Designing a minibinder against a DUF2004 domain-containing protein

The site on this DUF2004 domain-containing protein mixes acidic side chains, hydrophobic side chains and exposed backbone across its strands and loops. A binder has to cover the greasy parts while compensating the polar groups for the water it displaces.

Target sequence: MIFDQSLQAYIHEVDDVLVAWEEKPSGNFEMEAQLLAANYHKNLSRILAFILPHLQEFYGHFTDEEATEKLGKPIIEPERQTVTFCDQTFDDIHIFSFDYQGQDFEILKNFAIDG

Starting 74-residue minibinder: RRITLRLFFLPRVVGGRRLFFAYLKYEVVDEVGGEEVVRSGTPLYPYDADKVSLEEARALAEAEAARLRERLAQ

A model of the two together, with the target as the first chain:
């Protein structure tokens, strides 16, 4: 686990998911990150169903496979329960985010395209 | 009042220009009459990579973040 100066957060990457904490996490952070990454991937279809209508309204038509590739690596912040896509390739300027409740992403809300 | 602010500092190439983008994503949560009132935003600060170094751009972005945090705390 390292402190990332750009994100101003402690980060841990697992399975192409970056988990970030503003405060230094407990000794169980690796297990927490593994669970979040697994649940993100397990629920990806439902997460896409939530966010893709907003992206399609903004960028036009694309496939689920294309969207998955273009979203890039998510940044999950469990302290705020937020997911951010900083490395998205739909364009050169925006970042995307949404809020969630539950470690299995049961509730999804507040999708935003910022920039 | 609860204030959160995240800096996303991302190098970009736009229209052939090398830029450093700083996204200052903030959220301010107030409690008014027992209910949460949320304000949020994500101001963007571009820096021309031909005019400033990466270290200079990061310092400028961190200064903008500090000023924003101070303003939001008022």
């Amino acid at each position: 686990m390292i402190f990332d100066q750009s994100l101003q957060a402690y980060i841990h990457e697992v399975d192409d998911v970056l988990v970030a904490w503003e405060e230094k996490p407990s000794g169980n952070f690796e297990m927490e990150a593994q669970l979040l990454a697994a649940n993100y991937h397990k629920n990806l279809s439902r997460i896409l169903a939530f966010i893709l209508p907003h992206l399609q309204e903004f960028y036009g038509h694309f496939t689920d496979e294309e969207a998955t590739e273009k979203l890039g690596k998510p940044i999950i912040e469990p302290e705020r329960q937020t997911v951010t896509f900083c490395d998205q390739t739909f364009d050169d300027i925006h970042i995307f985010s949404f809020d969630y409740q539950g470690q299995d992403f049961e509730i999804l809300k507040n999708f935003a395209i910022d920039g | 009042r609860r204030i959160t602010l995240r800096l996303f500092f991302l190098p970009r190439v736009v229209g052939g220009r090398r830029l450093f983008f700083a996204y200052l994503k903030y959220e301010v949560v107030d409690e008014v009459g027992g209910e949460e009132v949320v304000r949020s935003g994500t101001p963007l600060y571009p820096y021309d990579a031909d005019k400033v170094s990466l270290e200079e751009a990061r310092a400028l972005a961190e200064a903008e973040a500090a000023r924003l945090r101070e303003r939001l705390a008022q």

All structures and binding outcomes here are computed, not measured. Each design is made from the best so far, called the incumbent, and compared with it. Its mutations carry forward only if it becomes the new incumbent.

1. The binder's Ser40, on strand 3, has no steady contact with the target. How would S40R change the interaction? It is predicted to strengthen it greatly, and this design becomes the incumbent. Arg40 lies against the target's Asn110 and hydrogen-bonds to it, while the binder's Arg58 gains a hydrogen bond to the backbone of target Gln5. A side chain larger than serine may suit this spot, though the new contacts need not be the cause.

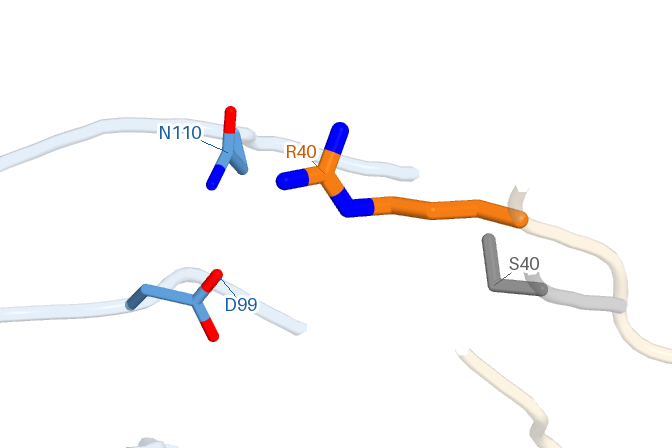
S40R near target Asp99 and Asn110, with the old side chain gray, the new one orange and target residues blue. Each close-up shows one of several predicted models, with close polar atoms joined by dashes; only those that persist from model to model count as bonds in the text.

2. The binder's Arg12, on strand 1, hydrogen-bonds to the backbone of target Cys86, and its loop residue Thr42 to target Asp114. Does R12H+T42G weaken binding? Yes, predicted binding falls sharply. No reliable bound arrangement emerges. Histidine has less reach than arginine and glycine lacks threonine's hydroxyl, so either could cost a hydrogen bond.

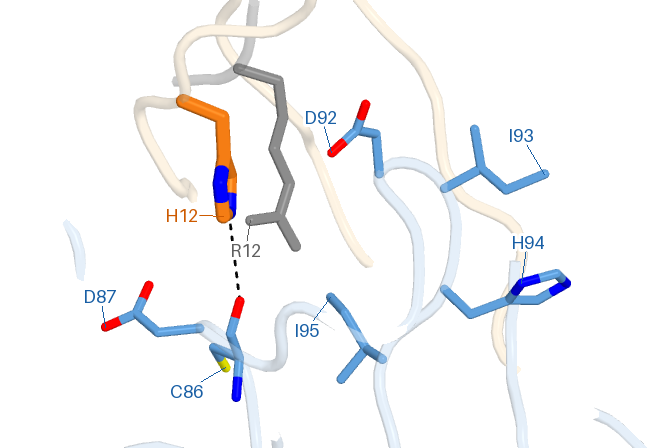
R12H near target Cys86, Asp92 and His94.

3. The binder's Arg6, on strand 1, forms a salt bridge with target Glu77, hydrogen-bonds to the backbone of target Leu7 and rests against target Glu22 and Arg80. Its Phe21, on strand 2, touches target Ile93. Suppose R6K+F21M were introduced: what would happen to binding? It is expected to weaken. Lys6 keeps the backbone bond and pairs with both glutamates, and Met21 still meets Ile93, so the contacts offer no clear explanation.

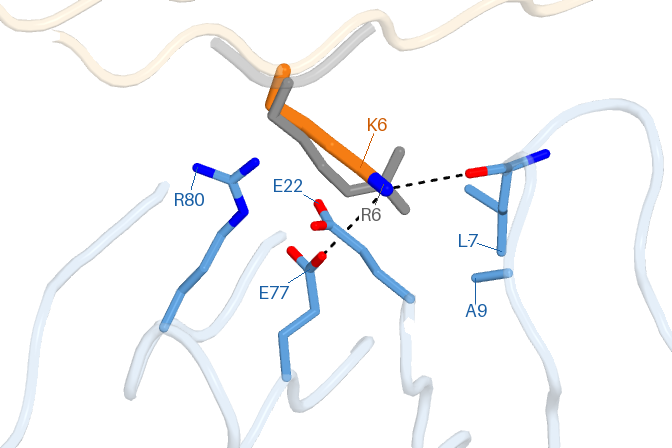
R6K among target Leu7, Glu22, Glu77 and Arg80.

4. The binder's Leu10, on strand 1, touches target Cys86, and its helix residue Arg58 hydrogen-bonds to the backbone of target Gln5. Is L10K+R58Q an improvement? No, it is a predicted regression. Lys10 adds a salt bridge to target Asp87 and Gln58 bonds to target Ser6 instead, but binder Phe8 loses target Ile95. A charge beside this hydrophobic patch may be costly, though either mutation could be responsible.

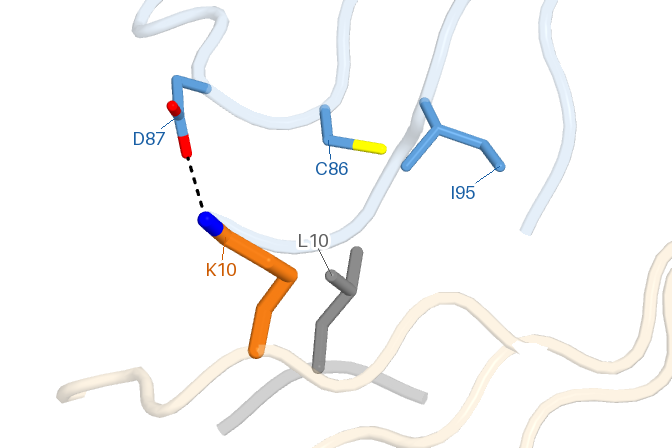
L10K beside target Cys86, Asp87 and Ile95.

5. The binder's Phe21 rests on target Ile93, while its helix residue Glu62 only grazes target Gln8. How would F21L+E62K change the interaction? The modelled interaction is much stronger, making this the incumbent. Leu21 still meets Ile93, and Lys62 brushes target Gln5 and Gln8. Leucine may fit more easily than a ring, or lysine may suit the acidic target, but their effects cannot be separated.

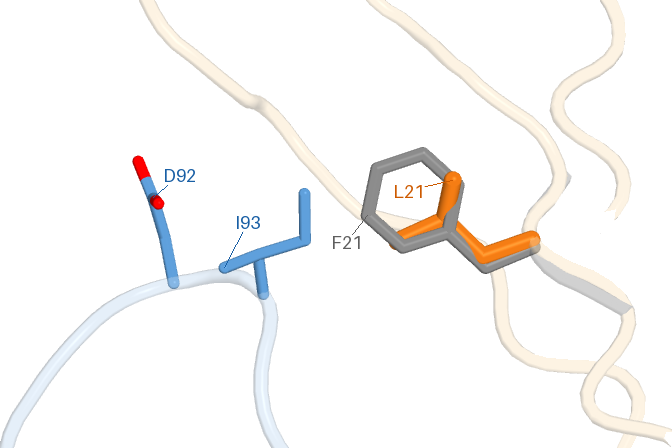
F21L beside target Asp92 and Ile93.

6. The binder's Arg6 links the target's Glu77 side chain and Leu7 backbone. Does R6F weaken binding? Yes, the predicted loss is large. Phe6 lies against target Glu22 and Glu77 with neither the salt bridge nor the hydrogen bond, and binder Phe9 loses a backbone hydrogen bond to target Ser6. This acidic spot probably needs a positive hydrogen-bond donor, which a phenyl ring cannot supply.

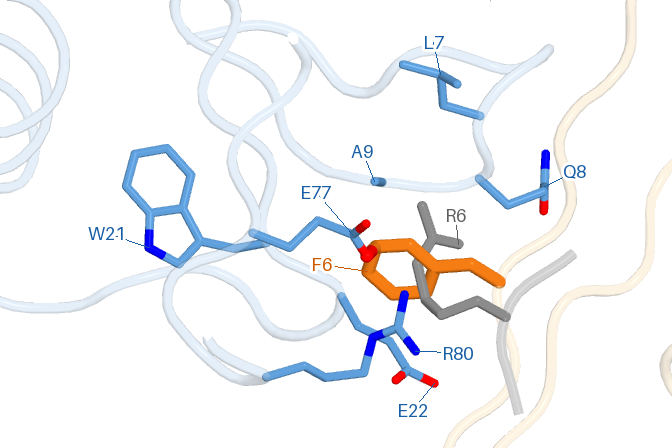
R6F among target Leu7, Glu22, Glu77 and Arg80.

7. On strand 1, the binder's Thr4 hydrogen-bonds to target Arg80, and its Arg12 to the backbone of target Cys86. If T4E+R12S were introduced, what would happen to binding? It is predicted to weaken greatly. Glu4 finds no steady partner, despite being opposite in charge to Arg80, and Ser12 bonds to the backbone of target Asp92 instead. Losing either original contact may loosen the strand.

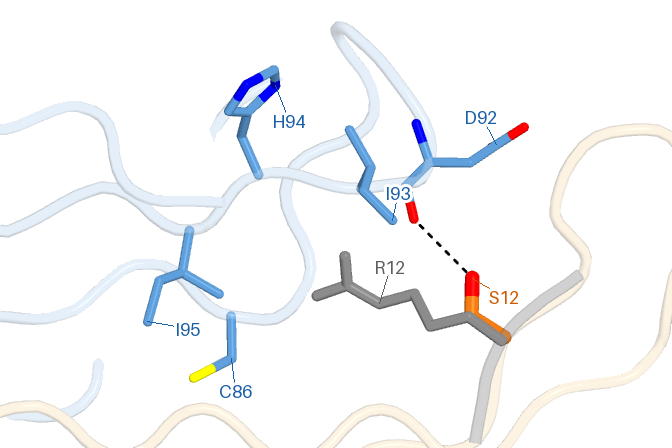
R12S near target Cys86, Asp92 and His94.

8. The binder's Phe9 touches target Ser6 and pairs with it backbone to backbone, while its Arg12 reaches the backbone of target Cys86. Does F9G+R12L improve binding? No, it is a severe computed regression. The binder cannot be placed with confidence. Glycine may make strand 1 too flexible, and leucine's side chain cannot donate arginine's hydrogen bond.

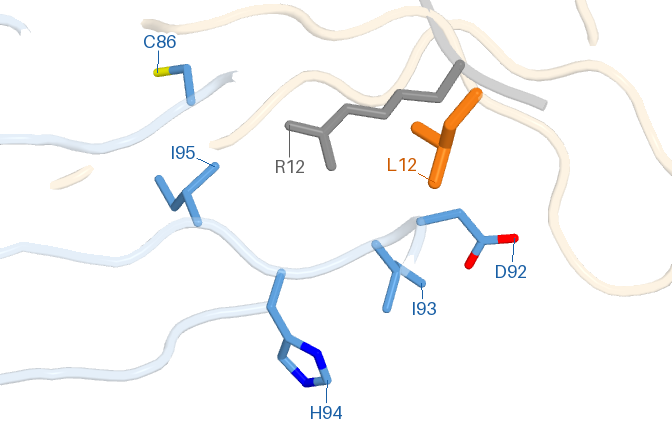
R12L overlaid on the incumbent's pose, near target Cys86, Asp92 and His94.

9. The binder's Leu7 touches target Gln8, and its Phe8 nestles against the target's Leu7, Thr84 and Cys86. How would L7V+F8R change the interaction? It is expected to weaken it greatly. The modelled complex is too uncertain to show new contacts. Putting a charge into the largely nonpolar seat of Phe8 is the likelier cause, although the mutations come together.

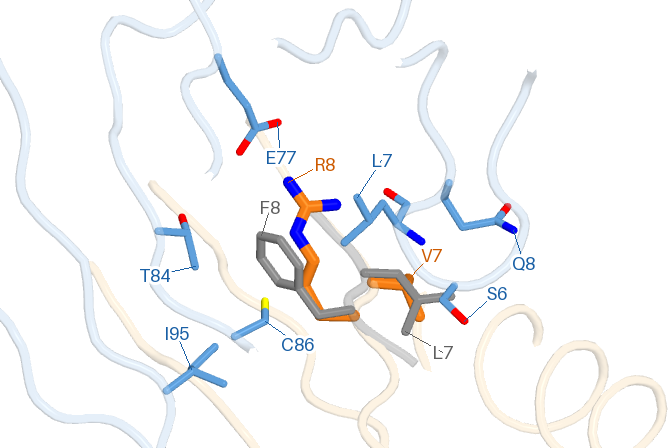
L7V+F8R overlaid on the incumbent's pose, near target Leu7, Gln8, Thr84, Cys86 and Ile95.

10. The binder's Phe9 lies along target Ser6, and its Arg58 now simply leans on target Gln5. Does F9V+R58V weaken binding? No, it strengthens predicted binding, and this design becomes the incumbent. Val9 keeps the backbone bonds to Ser6, while Val58 hardly reaches the target. The backbone of binder Leu5 now hydrogen-bonds to target Arg80, and binder Lys25 bonds to target Ser97. Valine's preference for strands may steady the pairing at position 9, but either mutation could deserve the credit.

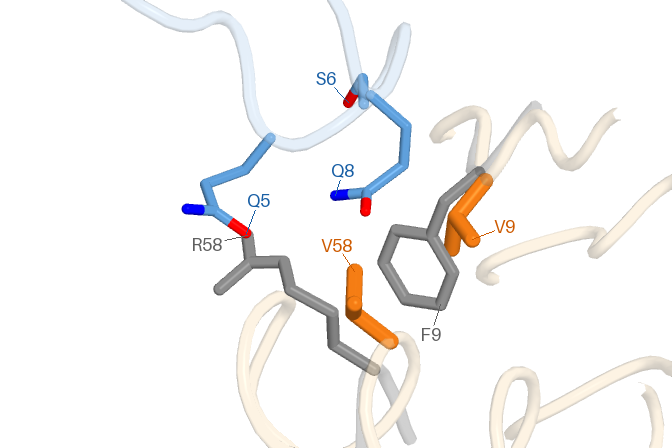
F9V+R58V near target Gln5, Ser6 and Gln8.

11. The binder's Leu5 bonds through its backbone to target Arg80, and its Val13 skims target Asp92. Suppose L5F+V13L were introduced: what would happen to binding? Little change is predicted, so the incumbent stays. Phe5 keeps the backbone bond and Leu13 remains peripheral, suggesting that neither side chain contributes much.

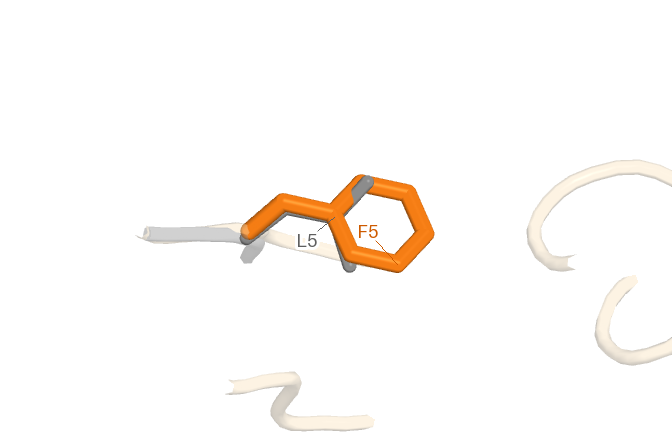
L5F, with no target residue close enough to be drawn.

12. The binder's Leu7 now only brushes the target's Ser6, Leu7 and Gln8. Does L7I represent an improvement? No, computed binding is neither better nor worse. Ile7 makes the same glancing contacts, probably too light for side-chain branching to matter.

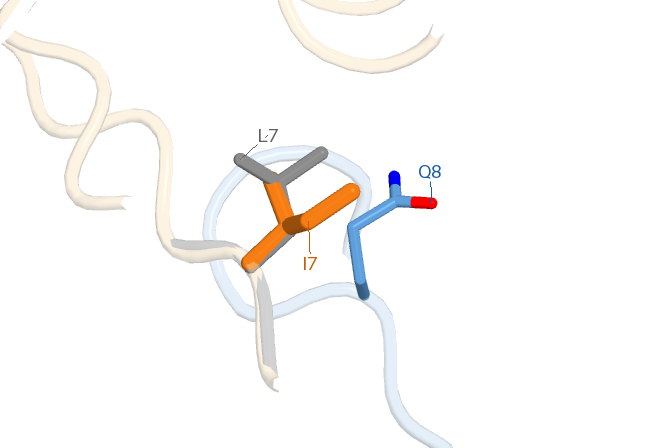
L7I beside target Gln8.

13. The binder's Arg40 rests against target Asn110. How would R40H change the interaction? It is predicted to leave it about the same. His40 has no steady target contact, so touching Asn110 appears dispensable. Why histidine matches arginine, when serine fares much worse in the starting design, is not evident from the contacts.

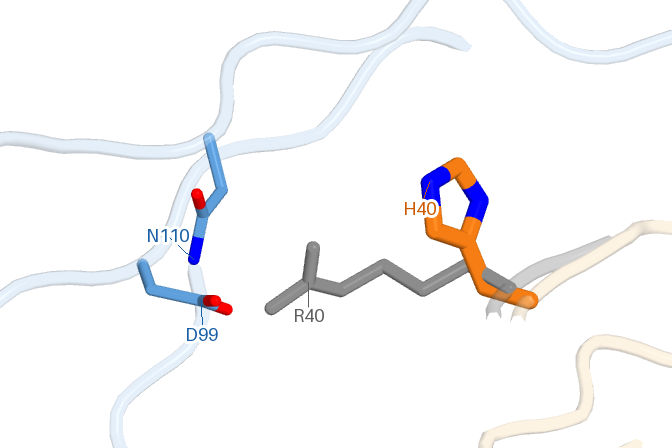
R40H near target Asp99 and Asn110.

14. The binder's Arg6 now pairs with target Glu22 and Glu77 and bonds to the target's Leu7 backbone, while its Leu21 touches target Ile93. Does R6N+L21Y weaken binding? Yes, it is predicted to. Asn6 hydrogen-bonds to Glu77 but gives up the salt bridges and backbone bond, whereas Tyr21 still meets Ile93. Lost charge and reach are a plausible cause, though the bulkier tyrosine may contribute.

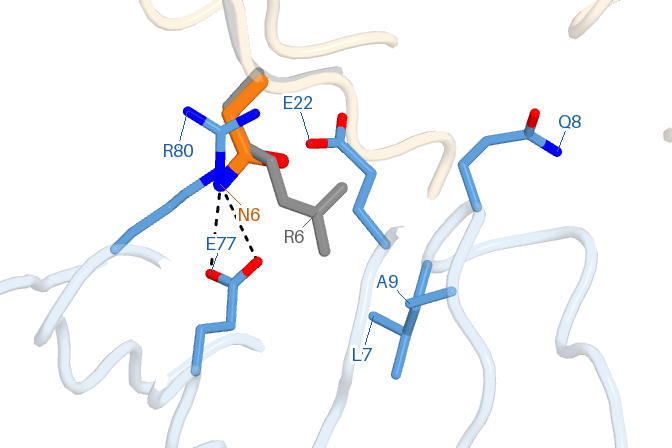
R6N among target Leu7, Glu22, Glu77 and Arg80.

15. The binder's Leu7 grazes target Ser6 through Gln8, and its Val13 grazes target Asp92. What would happen to binding with L7T+V13K? Hardly any change is expected. Thr7 and Lys13 stay on the fringe, and the lysine forms no salt bridge with Asp92. Both positions seem exposed enough to accept polar side chains.

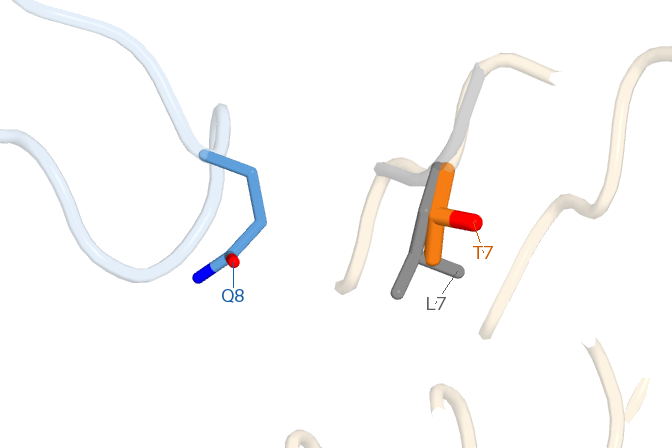
L7T beside target Gln8.

16. The binder's Arg6 pairs with target Glu22 and Glu77. Its Tyr23, on strand 2, covers target Ile93, Ile95 and Gly115 and hydrogen-bonds to the Ile93 backbone. Is R6K+Y23S an improvement? No, modelled binding regresses. Lys6 preserves the salt bridges, but Ser23 retains only a faint touch on Ile95. Losing tyrosine's ring and hydrogen bond probably matters, although R6K also appears in the weaker design 3.

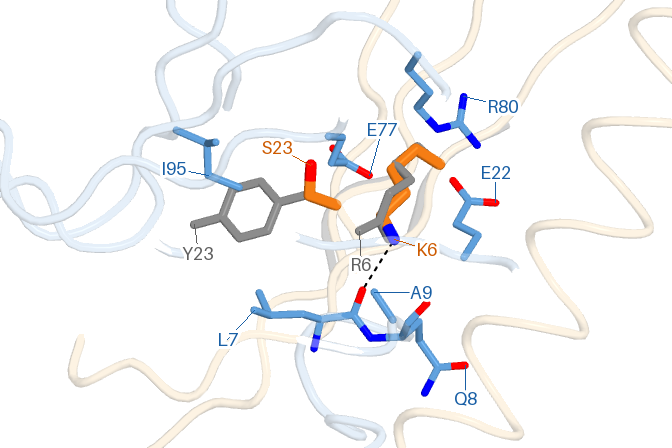
R6K+Y23S with target Leu7, Glu22, Glu77, Arg80 and Ile95.

17. The binder's Leu21 sits against target Ile93. How would L21M change the interaction? The prediction is essentially unchanged. Met21 keeps that contact, suggesting that another hydrophobic side chain of similar size serves equally well.

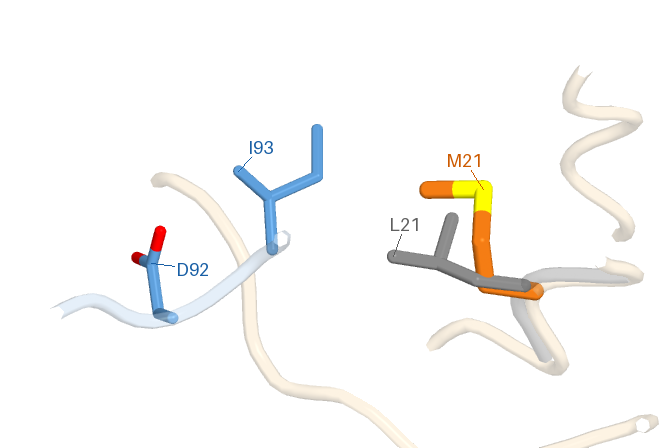
L21M beside target Asp92 and Ile93.

18. The binder's Leu10 leans on target Cys86. Does L10V weaken binding? No, predicted binding looks unaffected. Val10 still reaches Cys86, so a smaller nonpolar group seems sufficient. Binder Arg12 gains hydrogen bonds to the backbone of target Gln88 and Asp91, while binder Tyr23 loses its packing against target Ile93.

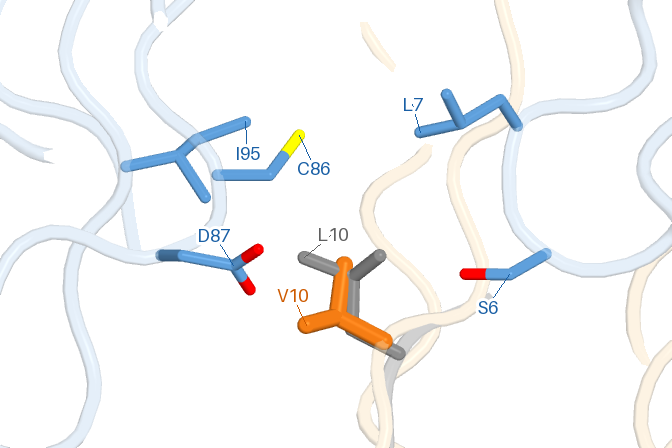
L10V near target Cys86, Asp87 and Ile95.

19. Suppose L10I replaced that same binder leucine against target Cys86: what would happen to binding? Little change is predicted. Ile10 holds the contact, and binder Arg12 again adds bonds to the backbone of target Gln88 and Asp91 without evident benefit. Exact shape seems to matter little among these nonpolar side chains.

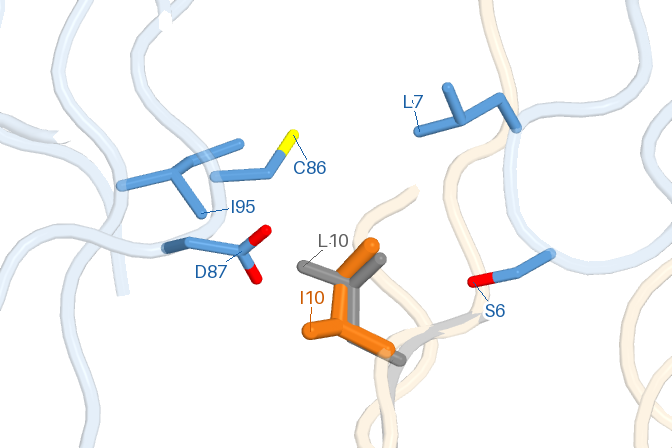
L10I near target Cys86, Asp87 and Ile95.

The best overall is design 10, which carries F9V+F21L+S40R+R58V+E62K. It is predicted to bind far better than the start, and its interface is modelled with confidence.

Final sequence: RRITLRLFVLPRVVGGRRLFLAYLKYEVVDEVGGEEVVRRGTPLYPYDADKVSLEEAVALAKAEAARLRERLAQ

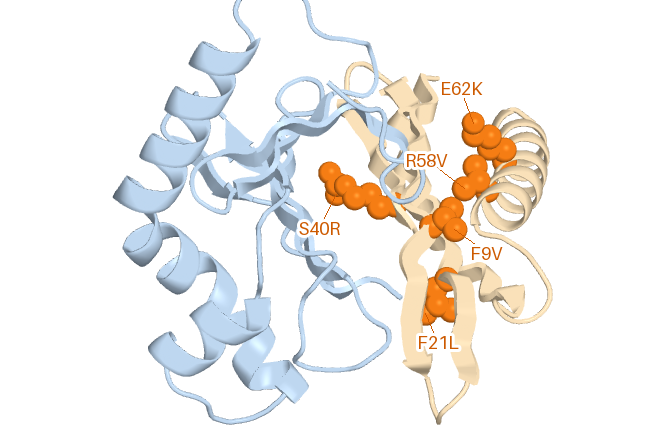
The final complex, with the target pale blue, the binder pale orange and side chains that differ from the start as orange spheres.

The predictions favor a binder whose first strand pairs with target Ser6 through the backbone of position 9, where valine serves well. Along that strand they favor Arg6 for the target's Glu22, Glu77 and Leu7 backbone, and Phe8 for the patch formed by target Leu7, Thr84, Cys86 and Ile95. Binder position 10 takes leucine, valine or isoleucine against Cys86, and Arg12 reaches the target's backbone nearby. Every design that replaces Arg12 is predicted to be far weaker, though each carries a second mutation.

On the binder's second strand, the predictions favor leucine or methionine at 21 against target Ile93, and Tyr23 for both packing and a hydrogen bond to that residue's backbone. Binder position 40 does well with arginine or histidine, and the helix with Val58 and Lys62, neither of which is tested alone. Binder positions 5, 7 and 13 tolerate several substitutions without gain.

The clearest things to avoid in the binder are phenylalanine at 6 and serine at 40. Paired mutations also argue, less directly, against lysine or asparagine at 6, a positive charge at 8 or 10, glycine at 9 or 42, glutamate at 4 and serine at 23.